The target was 50S ribosomal protein L29 from Candidatus Aenigmatarchaeota archaeon.

Target sequence: MLKDINDIKDTYNKIRQIESKLHKVKTLHSLGKLGIKETKSELLSLEGELNVLIKELPATERHYYYYKRLYGHPVKPAGKVHRSANR

Starting minibinder: SRIRRELEAFIRSVERTIAEQEAIAKSPQVKAQVRAMKAFAEFMIRDMRRLLAQGPDSPATQKSIRDRMRFFRGALKEFVKEVEAIIAAEQ

This is the structural model for those sequences.
Amino acid sequence: MLKDINDIKDTYNKIRQIESKLHKVKTLHSLGKLGIKETKSELLSLEGELNVLIKELPATERHYYYYKRLYGHPVKPAGKVHRSANR
Amino acid sequence: SRIRRELEAFIRSVERTIAEQEAIAKSPQVKAQVRAMKAFAEFMIRDMRRLLAQGPDSPATQKSIRDRMRFFRGALKEFVKEVEAIIAAEQ
Repeated sequence: MLKDINDIKDTYNKIRQIESKLHKVKTLHSLGKLGIKETKSELLSLEGELNVLIKELPATERHYYYYKRLYGHPVKPAGKVHRSANR
Repeated sequence: SRIRRELEAFIRSVERTIAEQEAIAKSPQVKAQVRAMKAFAEFMIRDMRRLLAQGPDSPATQKSIRDRMRFFRGALKEFVKEVEAIIAAEQ
């Protein structure tokens, strides 16, 4: 379990690097540049690494990460936007 | 409205739990975790209040708010357990 702020920041940076690699693998597959077997193998490996990193986070940081994945970042109030015009 | 009353009661319960942990937070490590949970709680509360104020008053909006409350209850429970574990390890 991580004990200080710098370790947490390093772990988040590694998580972001893995997320970038996951996106790249999915993109290459969608473009037909990576076969299905290689795609599954790469995703499994990257998701395994991601899970290890997430579990190194303190509970609060881990749940904050999951919250952002489920709901995205909190949205600021849209006080300047006409709400009826959004439809 | 019922969902507004549920949300406000939830917020009071969350704030009470965090305050209880803050009161026993003595080490820099525990204090840092309390600060992180306070920041997370603020984001969650703002998000749910925004949904309530700006979203349609509908079963779907109410469900979205209730799902977020359920998520945060789980997170808060694990936060309390982690604070207890850190304090125990510091003994």

All structures and binding outcomes described here were computed predictions, not measurements.

The first candidate changed the binder's F to A at position 40, in helix 2, where the ring had packed against target T60, H63, Y64 and Y67. This was predicted to make binding far worse, and no reliable pose emerged. A methyl group probably could not fill the space between those residues. The starting design remained the current lead.

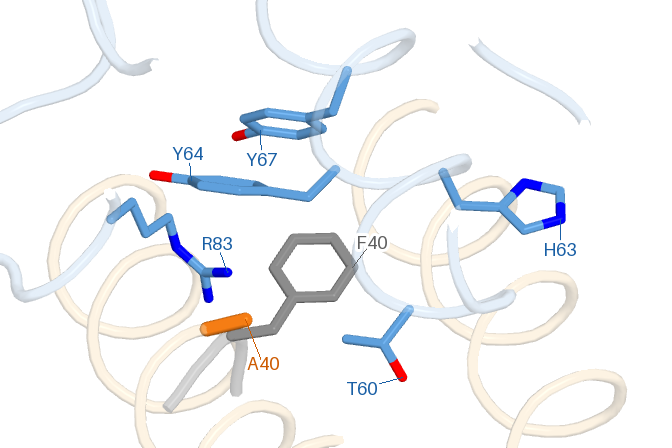
Binder F to A at position 40 near target T60, H63, Y64 and Y67, with the old side chain gray, the new one orange and target residues blue. The close-ups each come from a single predicted structure, whose polar contacts are dashed; only those that persist from model to model count as bonds in the text.

Next came I to Y at position 86, a helix 3 site without steady target contact. Predicted affinity improved, and this became the current lead. The tyrosine packed on target M1 and L2, and binder E82 also reached L2. The longer aromatic side chain probably extended the interface onto the target's hydrophobic N-terminus.

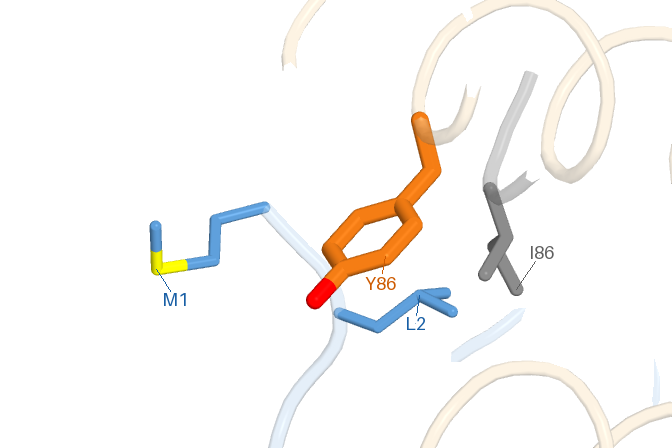
I to Y at position 86, with target M1 and L2.

In helix 3, E to L at position 78 replaced a glutamate that formed a salt bridge with target R62 and a hydrogen bond to H63. Modelled binding was far poorer, with no dependable pose, so the lead stood. Leucine could supply neither interaction, which suggested that this site needed a polar partner.

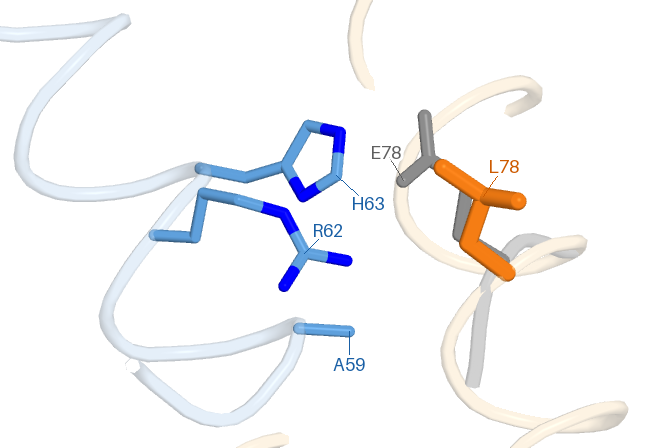
E to L at position 78, with target A59, R62 and H63.

One candidate paired Q to T at position 33 with M to F at position 37, both in helix 2. The glutamine had touched target L2 and P58 and hydrogen-bonded to E61, while the methionine lay against T60. The prediction suggested roughly unchanged binding, and neither substitution was kept. The pose shifted: F37 still met target T60, but T33 now touched R83. New contacts with the target's C-terminal region may have offset losses at its M1, A59 and Y67.

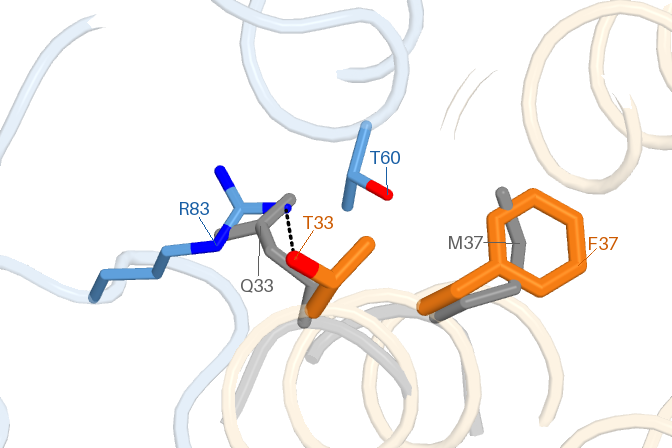
Q to T at position 33 and M to F at position 37, with target T60 and R83 and the old binder laid onto the new pose.

Helix 3 then received R to Y at position 68 and E to F at position 82. The arginine had packed on target Y67 and Y71 and hydrogen-bonded to Y67. The glutamate had lain against target L2, P58 and A59, bonding to the A59 backbone. The pair was predicted to bind far worse and was dropped. No credible pose remained to explain why, although phenylalanine could not have made that backbone bond.

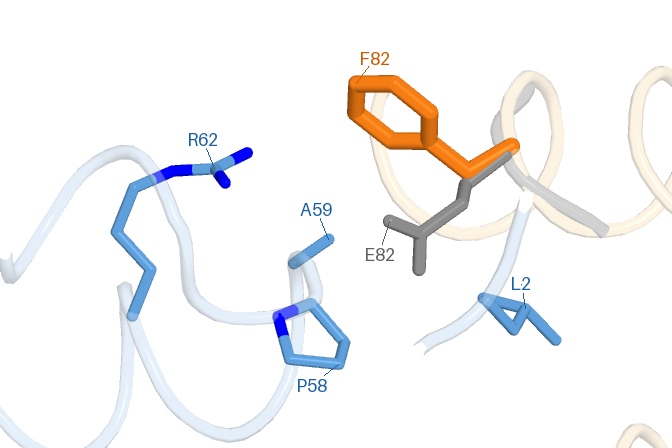
E to F at position 82, laid onto the earlier pose, with target L2, P58, A59 and R62.

Another candidate combined Q to F at position 29, which only grazed target L2 from helix 2, with Q to Y at position 33, the partner of target L2, P58 and E61. Computed affinity fell sharply, and the lead was unchanged. The pose was uncertain, but two rings may have been too bulky beside the target's N-terminus.

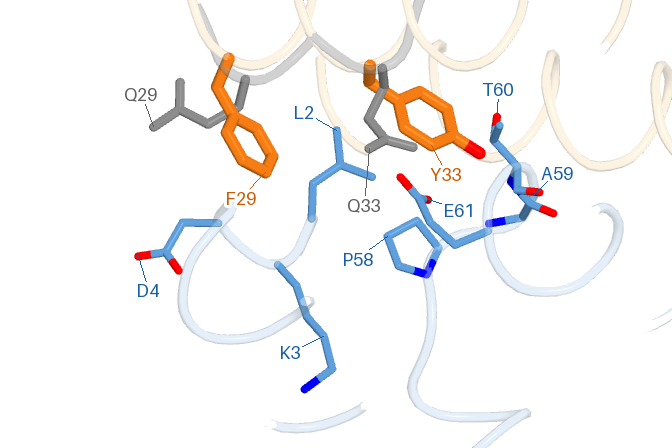
Q to F at position 29 and Q to Y at position 33, laid onto the earlier pose, with target L2, K3, P58 and E61.

M to A at position 44 was tried with F to S at position 79. The helix 2 methionine had packed on target Y67, and the helix 3 phenylalanine had just brushed A59 and T60. Binding was expected to be better, and both substitutions joined Y86 in the current lead. A44 still touched target Y67, while S79 hydrogen-bonded to both the side chain and backbone of T60. Binder F43 and F71 also gained target K68 and Y71, respectively. Smaller side chains may have let the helices seat more closely, though neither substitution was tested alone.

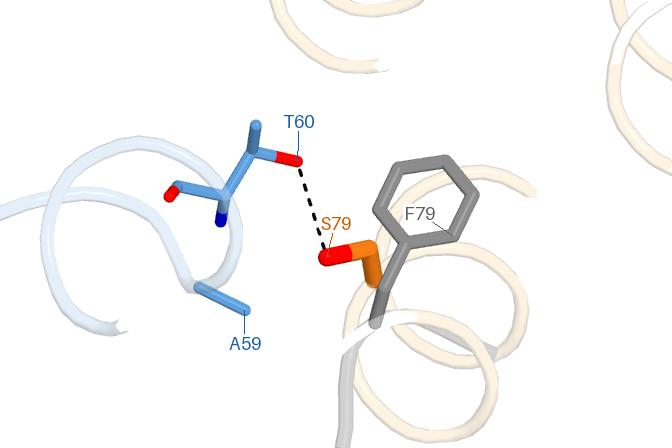
F to S at position 79, with target A59 and T60.

The following candidate made Q to M at position 33, beside target L2, P58 and E61, and R to Y at position 68, against target Y67 and Y71. The model suggested far poorer binding, without a trustworthy pose, and both were discarded. Methionine could not replace the glutamine's bond to E61. However, Y68 had now featured in two large predicted losses, so either change could have been responsible.

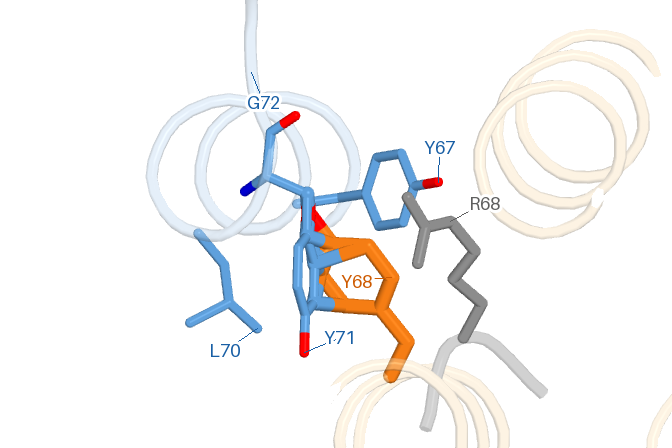
R to Y at position 68, with target Y67, L70, Y71 and G72.

Q to R at position 29 came with A to E at position 85. The glutamine had only skimmed target L2, K3 and D4, and the helix 3 alanine had no stable contact. Together they were predicted to improve binding, and both entered the current lead. R29 packed on target L2 and I5 and hydrogen-bonded to the K3 backbone, while E85 still lacked a steady partner. Arginine's long stem and polar tip offered a plausible explanation, but its effect was not isolated.

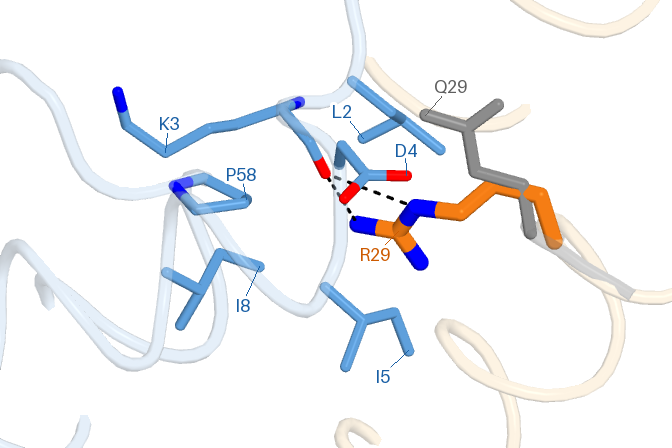
Q to R at position 29, with target L2, K3, D4 and I5.

F to I at position 43 was then coupled with E to W at position 82. The helix 2 phenylalanine had covered target Y64, Y67 and K68, and the glutamate had held L2, P58 and A59. Predicted affinity diminished greatly, leaving the lead in place. I43 retained only target Y64, while W82 touched M1 and A59 without the backbone bond. Binder R29 and Q33 also lost target L2, so weakening at both ends of the interface probably contributed.

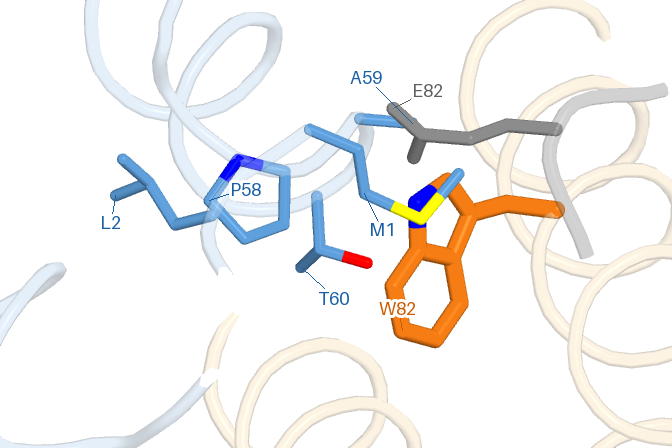
E to W at position 82, with target M1, L2, P58 and A59.

D to Y at binder position 67 altered a helix 3 residue in marginal contact with target Y71. Modelled binding was comparable, and the substitution was not adopted. The new ring hardly reached target Y71 either, so it apparently added little.

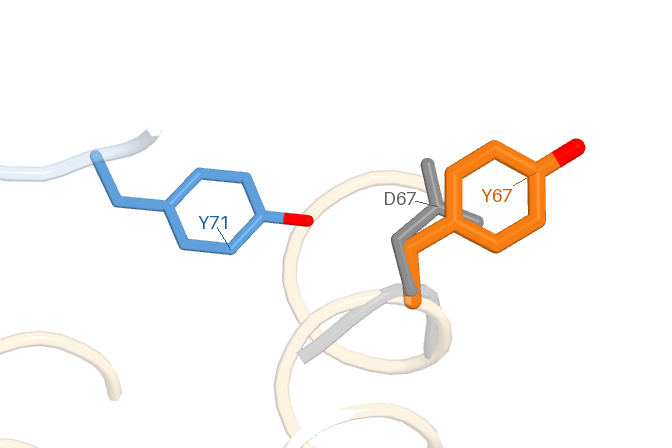
D to Y at binder position 67, with target Y71.

M to R at position 37, against target T60, accompanied F to Y at position 40, among target T60, H63, Y64 and Y67. The calculation pointed to much poorer binding, and the lead stayed. R37 gained a salt bridge with target E61, and Y40 hydrogen-bonded to the backbone of H63 and Y64. Yet the pose moved, and binder R29 lost its hold on target L2, K3 and I5. Accommodating the new polar groups may have cost more than their bonds returned.

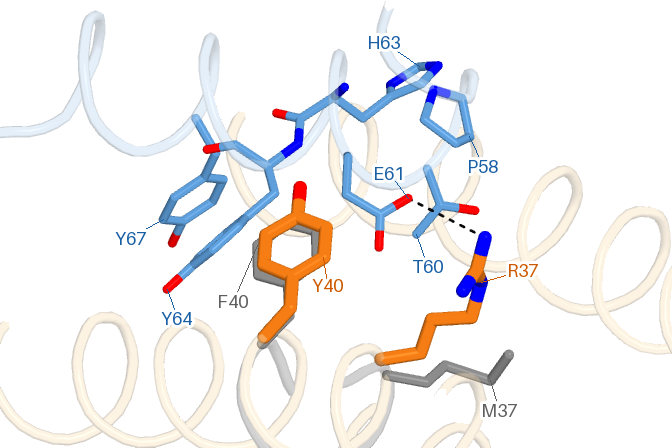
M to R at position 37 and F to Y at position 40, with target T60, E61, H63, Y64 and Y67 and the old binder laid onto the new pose.

Q to Y at position 33 was also tried alone, replacing a residue that touched target L2 and bonded to E61. It was predicted to make binding far worse and was set aside. The tyrosine reached target I8 and P58 and bonded to the K3 backbone, but the E61 bond vanished, as did binder R29's contacts. Since the smaller threonine had been tolerated in an earlier pair, crowding seemed a likelier cause than the missing bond alone.

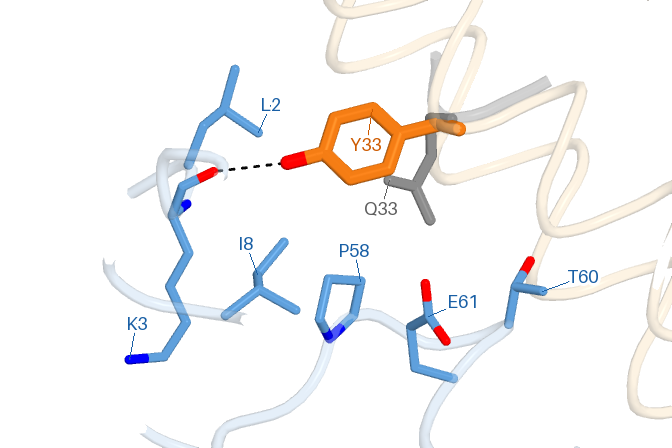
Q to Y at position 33, with target L2, K3, I8, P58 and E61.

F to Y at position 43 added a hydroxyl to the ring lying on target Y64, Y67 and K68. Predicted affinity was about the same, and the lead kept phenylalanine. Tyrosine preserved these contacts, unlike isoleucine earlier, suggesting that the ring supplied the useful surface.

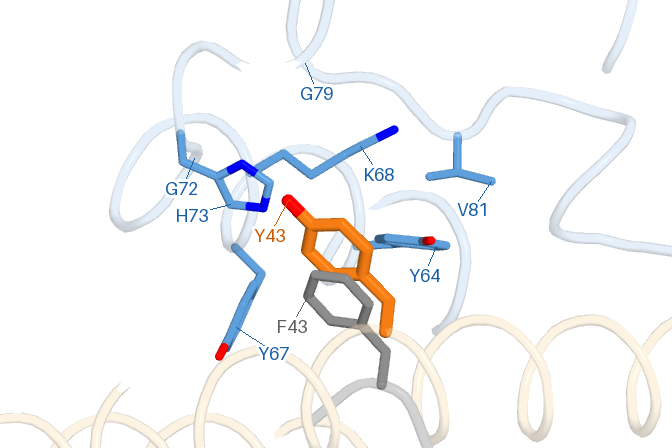
F to Y at position 43, with target Y64, Y67 and K68.

M to E at position 37 put a charge where methionine had rested on target T60. Binding was expected to be similar, so methionine stayed. Glutamate still packed on T60, probably through its aliphatic stem, which suggested that this contact was undemanding.

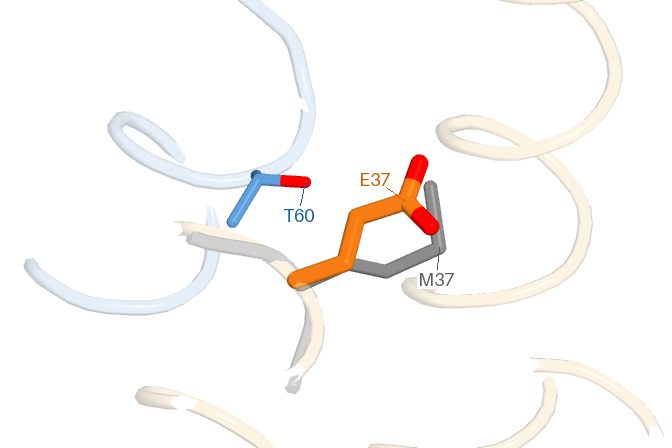
M to E at position 37, with target T60.

In helix 2, D to N at position 47 was combined with R to Y at position 50. The aspartate had packed on and hydrogen-bonded to target Y67, while the arginine scarcely met H73. The model suggested poorer binding, and neither was retained. N47 kept those contacts and added a bond to the target's Y71 backbone, while Y50 packed on V75. These gains did not explain the decline, though distant contacts lost with target L2, I5 and A59 may have contributed.

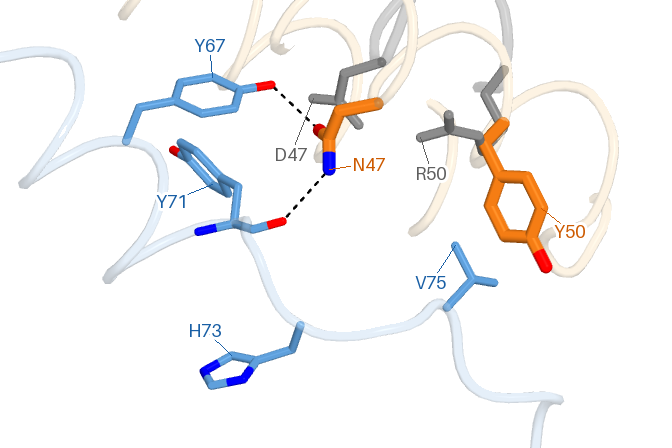
D to N at position 47 and R to Y at position 50, with target Y67, Y71, H73 and V75.

The best design overall therefore carried R29, A44, S79, E85 and Y86. It was predicted to bind far better than the start, with a confidently modelled interface.

Final sequence: SRIRRELEAFIRSVERTIAEQEAIAKSPRVKAQVRAMKAFAEFAIRDMRRLLAQGPDSPATQKSIRDRMRFFRGALKESVKEVEEYIAAEQ

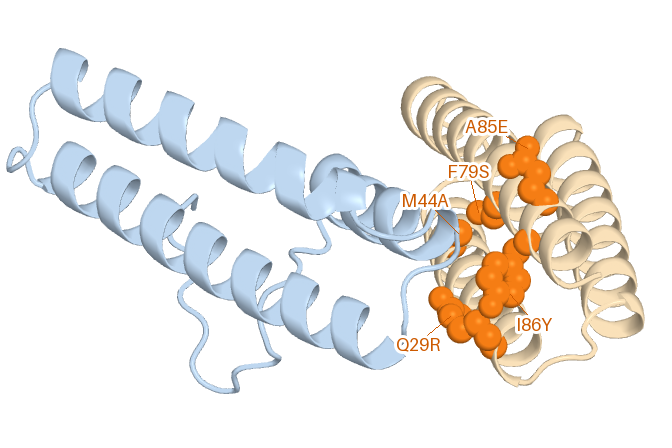
The final complex, with the target pale blue, the binder pale orange and side chains differing from the start as orange spheres.

The predictions favored a binder with aromatic rings against the target's helical face from T60 to Y71: phenylalanine at position 40 and phenylalanine or tyrosine at 43. Binder F71 also packed there but was never varied. Around this core, the best design used E78 for target R62 and H63, Q33 for E61, D47 for Y67, a small hydroxyl at 79 for T60, and E82 for the A59 backbone. Long side chains at binder positions 29 and 86, arginine and tyrosine, engaged the target's N-terminus, while positions 37 and 67 tolerated some variation.

The clearest things to avoid were alanine at binder position 40, leucine at 78 and tyrosine at 33. Aromatic residues at 68 or 82 and tyrosine at 40 were also suspect, though tested only in pairs. Across the candidates, the predictions favored new contacts that left the existing ones largely intact.